Substitutions in a nanobody directed at a Meiothermus RES domain-containing protein

The nanobody covered a surface of the Meiothermus RES domain-containing protein formed by an exposed strand and a neighbouring helix, where acidic side chains lay among hydrophobic ones. All structures and outcomes described here were computed, and none was tested experimentally.

Target sequence: MAAPLVVWRVSALKHAATAFSGEGAALHPGRWNGRGTRVVYTSESLAVAMLEWLAYALNSRPGEPYVYFEVHLPPESVLELHPSSLPSDWNALPHPASTQDLGDAWVEGGDSAVLRVPSVVVPRAFHYLLNPGHPDFSRITWSDPQPLSFDSRLERLVEQARRRL

Starting nanobody sequence: QVKLQESGGGLVQPGESLTLSCAVSVRDFRTSRMGWYRQAPGKQREMVASIFKNGNIRYLDSVKGRFTVSRDNTKNTVKLQMNSLKPEDTAIYYCNAVMTHDGLLYAYWGQGTQVTVSS

Folding the sequences together gives this model.
Amino acid sequence: MAAPLVVWRVSALKHAATAFSGEGAALHPGRWNGRGTRVVYTSESLAVAMLEWLAYALNSRPGEPYVYFEVHLPPESVLELHPSSLPSDWNALPHPASTQDLGDAWVEGGDSAVLRVPSVVVPRAFHYLLNPGHPDFSRITWSDPQPLSFDSRLERLVEQARRRL
Amino acid sequence: QVKLQESGGGLVQPGESLTLSCAVSVRDFRTSRMGWYRQAPGKQREMVASIFKNGNIRYLDSVKGRFTVSRDNTKNTVKLQMNSLKPEDTAIYYCNAVMTHDGLLYAYWGQGTQVTVSS
């Protein structure tokens, strides 16, 4: 029996109860899903998850409390996106239709409960997309939400960057 | 080596029909998700129709009732029947396959076939 793969999710405290429903991404699509497609985004490490969230936070409300989750995946539930299938514009902003369509196809096809994709924000790092509609989603478990505070130096840098926008 | 080859494009009048065909050279065709996408000049590529291994089908809202996707697992082909064509359907149509092998997910694209609906 292989050891579980541990991945991480950051969420606003106000959304902690629904952090694994995929409804947030369905309403506000990420890079790997279109509107209406339920996906839960996790990252290979808490550090990667925090950097993704900081990039988001530059354009959102300051001072909002956050939580993190430790998430346990069965390794056999993980499908990996082959590099040859990475769309040429995959790292574009705003999020390109190419990667959103690929994620939508993966969800609707039911190929796996988890899809590993590259991170744009952190080179050589990965995100683990979860499909809450997949039958094997029930094998994924997560911790209670834990309080997340950013180091005050990081909070000051984010505030400073917002003022220059 | 996976190869997708579209055919059946052309120039038609509004209201006419075309059938696009995609010949697929893959080992595991019957377990793949097949799809048709289109791209008009200056626009992003959009999904037109998808047919999944479990038989589920999705259509772009603007083509529902006019377009029908089907697959033949014995001939490794997917077809798009396009009825009641409109000028706004003018685009390059691409066949796409999403499939898995050895724990990896792959996406493959054809070269595209032009469909032009005159005004």
């Amino acid at each position: 029996m292989a050891a579980p793969l541990v991945v991480w999710r950051v969420s606003a405290l106000k959304h902690a109860a629904t952090a694994f429903s995929g409804e947030g991404a369905a309403l506000h699509p990420g890079r790997w899903n279109g509107r209406g497609t339920r996906v839960v985004y996790t990252s290979e490490s808490l550090a990667v998850a925090m950097l993704e969230w900081l990039a988001y936070a530059l354009n959102s409300r300051p001072g909002e409390p956050y939580v993190y989750f430790e998430v346990h995946l069965p390794p056999e539930s993980v499908l990996e996106l082959h590099p040859s299938s990475l769309p040429s514009d995959w790292n574009a902003l705003p999020h390109p239709a190419s990667t959103q369509d690929l994620g939508d196809a993966w969800v609707e096809g039911g190929d796996s409960a988890v899809l590993r994709v590259p991170s744009v924000v952190v080179p050589r790092a990965f995100h683990y997309l979860l499909n809450p509609g997949h039958p094997d989603f029930s094998r994924i478990t997560w911790s209670d939400p834990q309080p997340l505070s950013f180091d005050s130096r990081l909070e000051r840098l984010v505030e400073q960057a917002r003022r220059r926008l | 080596q996976v190869k997708l080859q579209e055919s059946g494009g052309g120039l038609v009048q509004p209201g006419e029909s075309l059938t696009l065909s995609c010949a697929v050279s893959v080992r595991d065709f019957r377990t793949s998700r097949m799809g048709w996408y289109r791209q008009a000049p200056g626009k992003q590529r959009e999904m037109v129709a998808s047919i999944f291994k479990n038989g589920n089908i999705r259509y772009l809202d603007s083509v529902k009732g006019r377009f029908t996707v089907s697959r033949d697992n014995t001939k490794n082909t997917v077809k798009l029947q396009m009825n009641s064509l409109k000028p706004e359907d003018t685009a390059i149509y691409y066949c796409n396959a999403v499939m898995t092998h050895d724990g990896l997910l792959y996406a493959y694209w054809g070269q595209g076939t032009q469909v032009t609906v005159s005004s």

Residues were numbered sequentially along each chain, without an antibody numbering scheme. Initially, the binder's CDR3 paired with the backbone of target Glu80 and His82, while CDR2 lay against the helix around target Glu108. This design was the first running best.

1. N56R, R58K, L104Y and Y106D together seemed inconsequential for predicted binding and were not kept. In CDR2, Arg56 gained a salt bridge to target Glu108, and Lys58 still packed against that residue. In CDR3, Tyr104 and Asp106 both stayed on target His82, suggesting tolerance of quite different side chains.

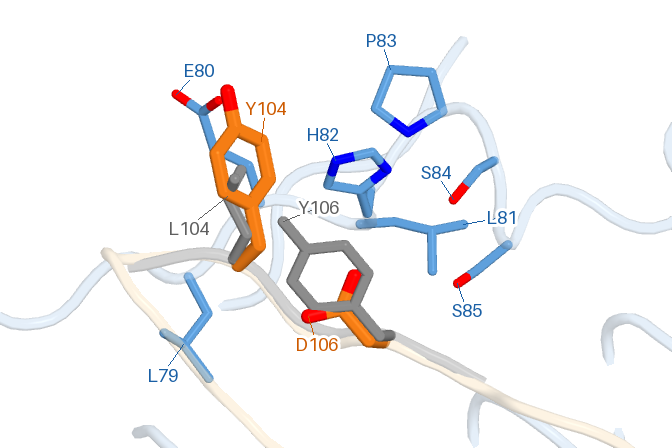
L104Y and Y106D near target Glu80 and His82, with old side chains gray, new ones orange and target residues blue. Each close-up shows one of several predicted models, with close polar atoms joined by dashes; the text goes by what most predictions agree on, which may be fewer bonds.

2. G103S, in CDR3, moved predicted binding essentially nowhere and was set aside. Like glycine, serine hydrogen-bonded to target Glu80 backbone to backbone, an interaction that needs no side chain.

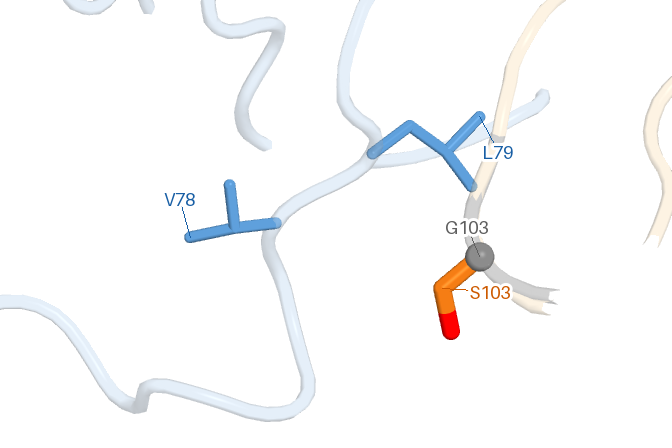
G103S beside target Val78 and Leu79.

3. With F52R and G103R, the binder was predicted to bind more tightly, and this became the running best. In CDR2, Phe52 had packed on target Ala105, Glu108 and Gly109; Arg52 instead hydrogen-bonded to the backbone of the latter two. Arg103 kept the strand pairing and reached target Glu76 and the backbone of Pro75 and Val78. The pose shifted, letting binder Arg33 form a salt bridge with target Asp111. Arginine plausibly suited these carbonyls and acids, but neither substitution could be credited alone.

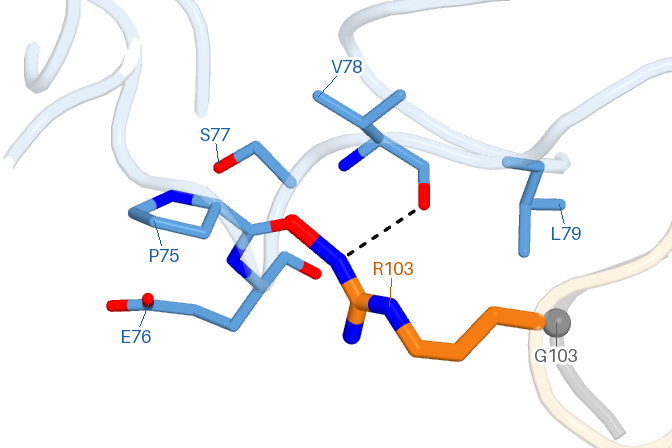
G103R beside target Pro75, Glu76 and Val78.

4. R33N, R58T, T100S and R103Y appeared unfavorable to modelled binding and were dropped. Asn33 and Thr58 replaced salt bridges to target Asp111 and Glu108 with neutral hydrogen bonds, and Tyr103 lost the bonds to target Pro75 and Val78. Ser100 gained hydrogen bonds to target Asp111, and other salt bridges formed, but these apparently did not offset the loss of the arginines.

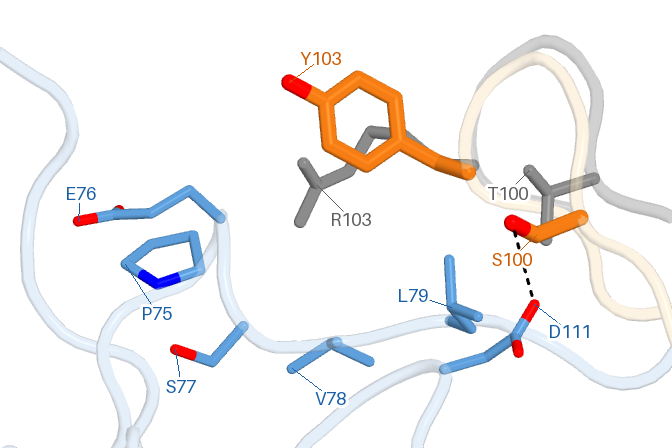
R103Y and T100S near target Glu76, Leu79 and Asp111.

5. R58Y with L104Y pushed predicted binding sharply downward, and both were discarded. Arg58 had formed a salt bridge with target Glu108, whereas Tyr58 found no stable partner. Tyr104 stayed on target His82 and had been tolerated in design 1, making position 58 the likelier cause.

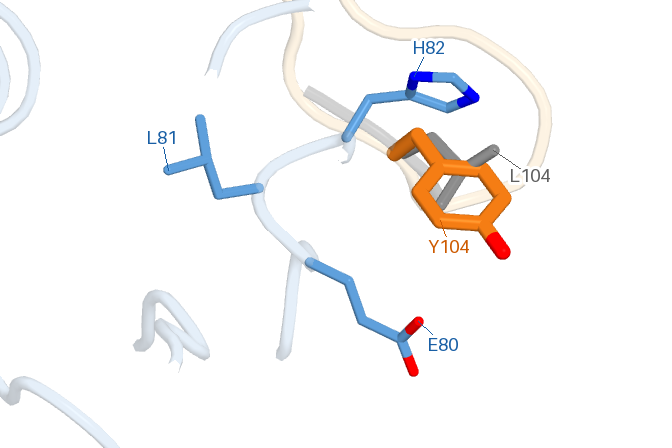
L104Y beside target Glu80 and His82.

6. With R33K, in CDR1, the binder was expected to bind far less tightly, so arginine stayed. Arg33 had engaged target Gly109, Asp111 and the Ala105 backbone; in a shifted pose, Lys33 paired with target Asp101 instead. Positive charge alone was evidently insufficient, and reaching Gly109 and Asp111 probably mattered.

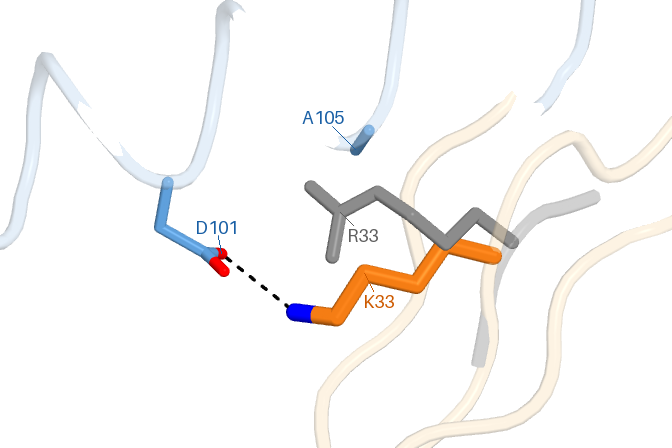
R33K near target Asp101 and Ala105, with the old binder laid onto the new pose.

7. S32L, also in CDR1, seemed favorable to predicted binding and entered the running best. Neither serine nor leucine touched the target consistently, and binder Arg58 lost its backbone bond to target Glu108, so the contacts did not explain the gain.

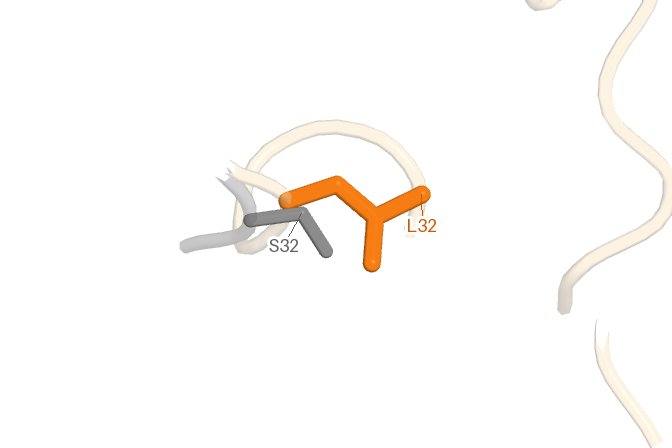
S32L, with no target residue close enough to be drawn.

8. V98I, in CDR3, left computed binding about where it was and was not retained. Valine had only grazed target Asp111, and the slightly larger isoleucine only grazed that residue and Ala105.

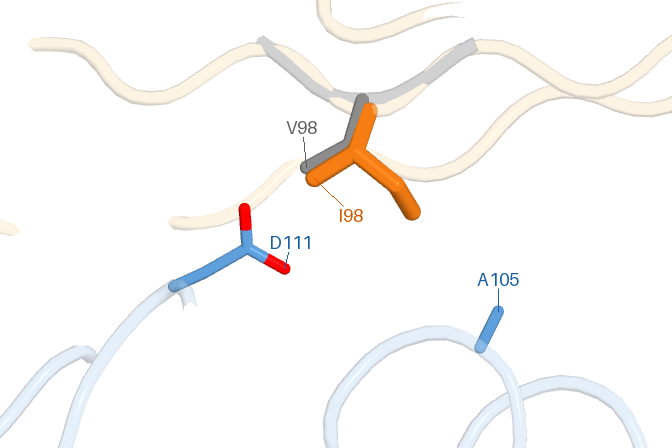
V98I near target Ala105 and Asp111.

9. With R33K and R58Y, the binder was predicted to bind much more weakly, and neither was kept. The pose shifted, Lys33 again left target Asp111 for Asp101, and Tyr58 again lost target Glu108, echoing designs 5 and 6.

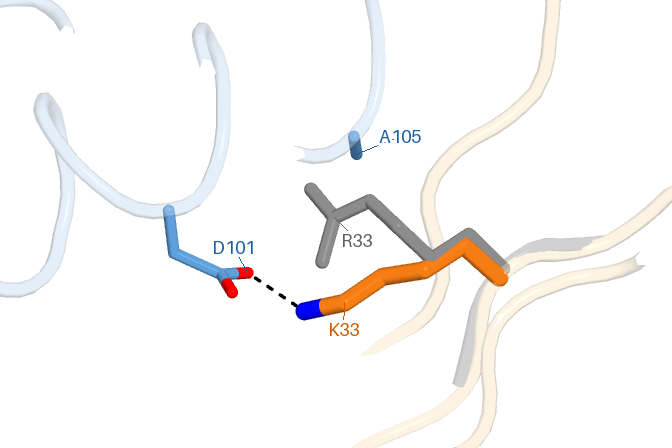
R33K near target Asp101 and Ala105, with the old binder superposed on the new pose.

10. R52A, K53S, L104Y and Y106L seemed strongly unfavorable to modelled binding and were dropped. Ala52 lost arginine's hold on target Glu108 and Gly109. Position 53 had no lasting contact before or after, and Tyr104 and Leu106 remained on target His82, which pointed to the truncation at 52.

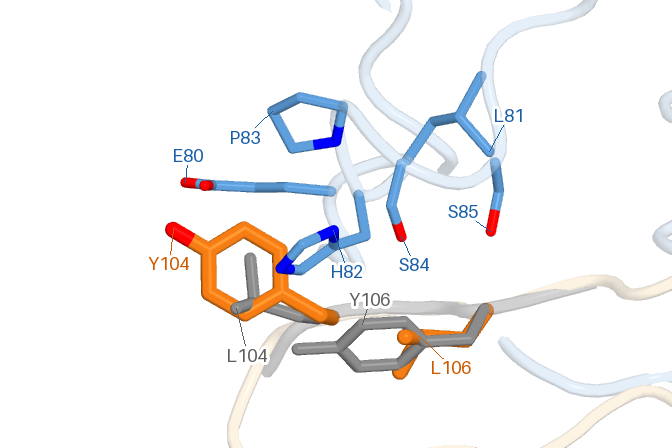
L104Y and Y106L near target Glu80, His82 and Ser85.

11. S50T, R52Y, L104H and Y106N drove predicted binding steeply downward and were not adopted. Thr50 lost serine's hydrogen bond to target Glu108, and Tyr52 packed on the helix without arginine's backbone bonds. His104 gained a hydrogen bond to target Glu80, and Asn106 stayed on target His82. The pose also shifted, leaving the cause uncertain.

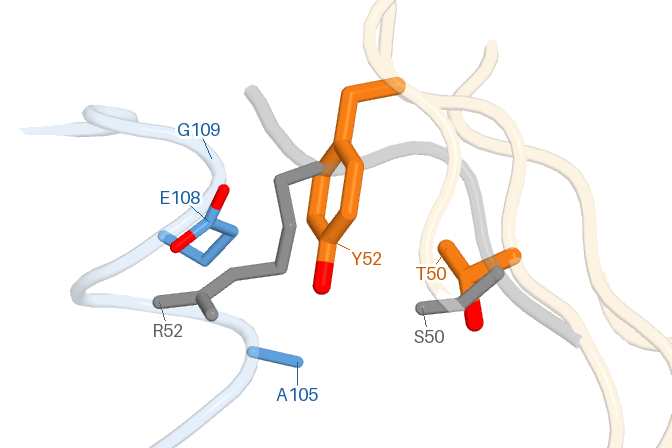
R52Y and S50T near target Ala105, Glu108 and Gly109, with the old binder laid onto the new pose.

12. With R52G alone, the binder was expected to bind far less tightly, and the running best stood. Glycine lost arginine's contacts with target Glu108 and Gly109, and binder Ser50 also released Glu108. Position 52 therefore appeared to need a side chain that reached the helix.

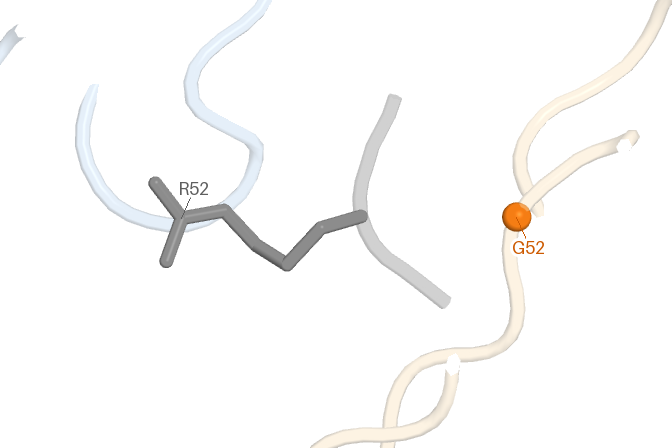
R52G, with the old binder laid onto the new pose and no target residue near enough to be drawn.

13. R52H with L104I appeared highly unfavorable to computed binding and was discarded. His52 merely brushed target Gly109, where arginine had packed and hydrogen-bonded. Ile104 kept target His82 and added Glu80, so the loss probably arose at 52.

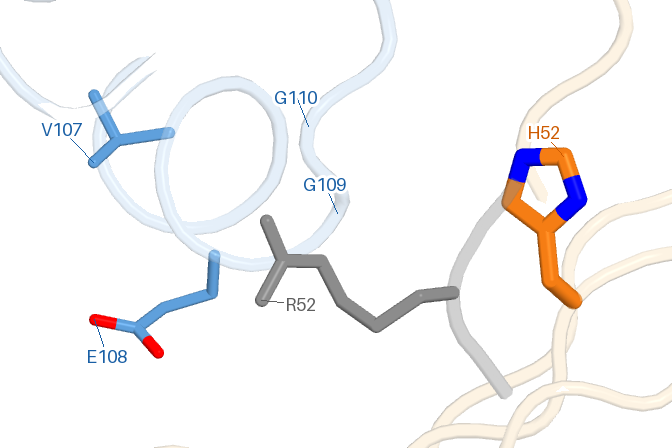
R52H near target Glu108 and Gly109.

14. R33H, R52L, N96M and T100S pushed predicted binding upward and were carried into the running best. His33 hydrogen-bonded to target Asp111 and the Gly109 backbone, holding the site that lysine had abandoned. Leu52 replaced arginine's hydrogen bonds with packing on target Glu108 and Gly109. In CDR3, Met96 packed on target Ala105, which asparagine had hardly reached, and Ser100 added a hydrogen bond to target Asp111. Binder Lys53 also regained a salt bridge to Asp111. Arginine was thus replaceable at 33 and 52 in this combination, although no single contribution was isolated.

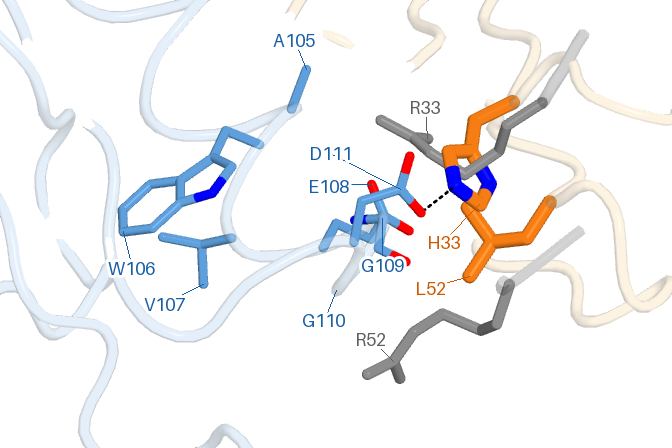
R33H and R52L near target Glu108, Gly109 and Asp111.

15. With S50Y, S100A, L104F and Y106W, the binder was predicted to bind less tightly, and the set was dropped. Tyr50 kept the hydrogen bond to target Glu108, and Phe104 and Trp106 stayed on target His82. Ala100 lost serine's packing on target Leu79 and its bond to Asp111, while framework Tyr37 and Arg45 left target Asp101. Any of these losses could have contributed.

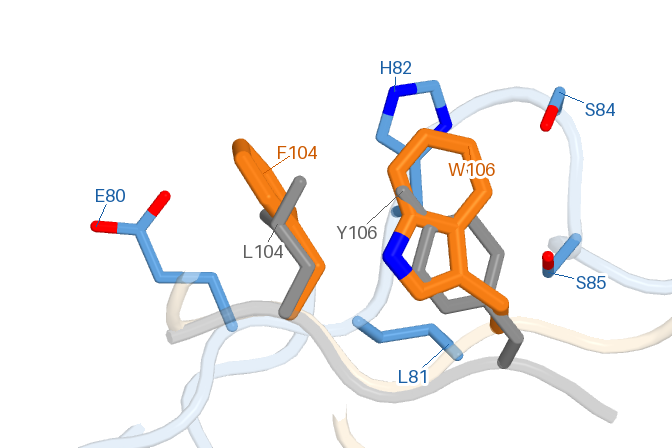
L104F and Y106W near target Glu80, His82 and Ser85.

16. S100V seemed inconsequential for predicted binding, so serine was retained. Valine packed on target Leu79 and Asp111 without serine's hydrogen bond, implying that this bond was dispensable when the packing remained.

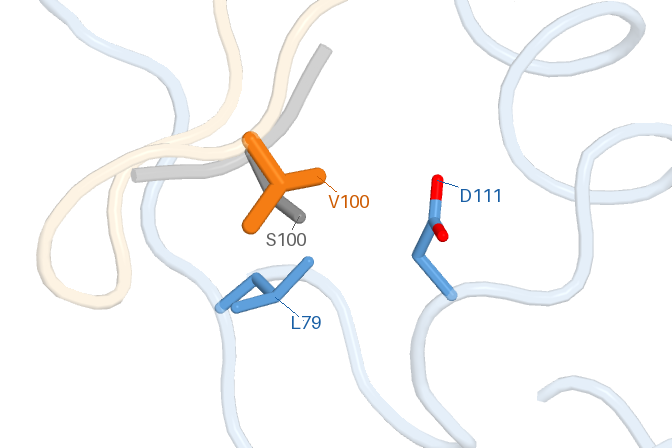
S100V beside target Leu79 and Asp111.

17. H33E, S100E, L105V and Y106G sent predicted binding far downward and were discarded. The complex could not be modelled confidently, so the new contacts were unknown. Glutamates at 33 and 100 might have repelled target Asp111. Valine might also have been too short to replace Leu105 against target Leu79, Trp106 and Leu115, and glycine removed the side chain that had rested on target His82.

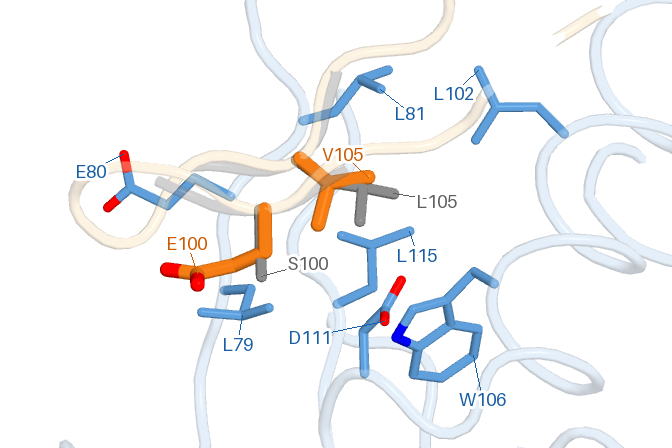
L105V and S100E near target Leu79, Trp106, Asp111 and Leu115.

Design 14 was the best overall, with a confidently modelled interface and far better predicted binding than the start. It carried S32L, R33H, F52L, N96M, T100S and G103R.

Final nanobody sequence: QVKLQESGGGLVQPGESLTLSCAVSVRDFRTLHMGWYRQAPGKQREMVASILKNGNIRYLDSVKGRFTVSRDNTKNTVKLQMNSLKPEDTAIYYCMAVMSHDRLLYAYWGQGTQVTVSS

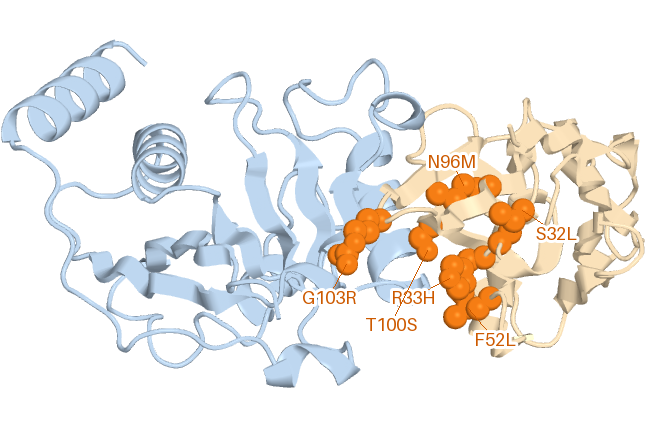
The final complex, with the target pale blue, the binder pale orange and side chains that differ from the start as orange spheres.

Along the target's strand, the predictions favored CDR3 backbone pairing with Glu80 and His82, binder Leu105 against the hydrophobic patch, and binder Arg103 reaching toward Pro75 and Glu76. Binder positions 104 and 106 appeared permissive.

Along the helix, they favored arginine or histidine at binder position 33, engaging target Gly109 and Asp111, and arginine or leucine at 52, each in its own context. Target Glu108 was best met by a basic residue at 58, supported by Ser50. Serine or valine suited position 100, Met96 covered target Ala105, and framework Tyr37 and Arg45 met target Asp101. Leu32 was favored for reasons that remained unclear.

The predictions argued against lysine at 33 and glycine at 52. From combined substitutions only, they also argued against alanine, histidine or tyrosine at 52, tyrosine at 58, and acidic side chains facing target Asp111.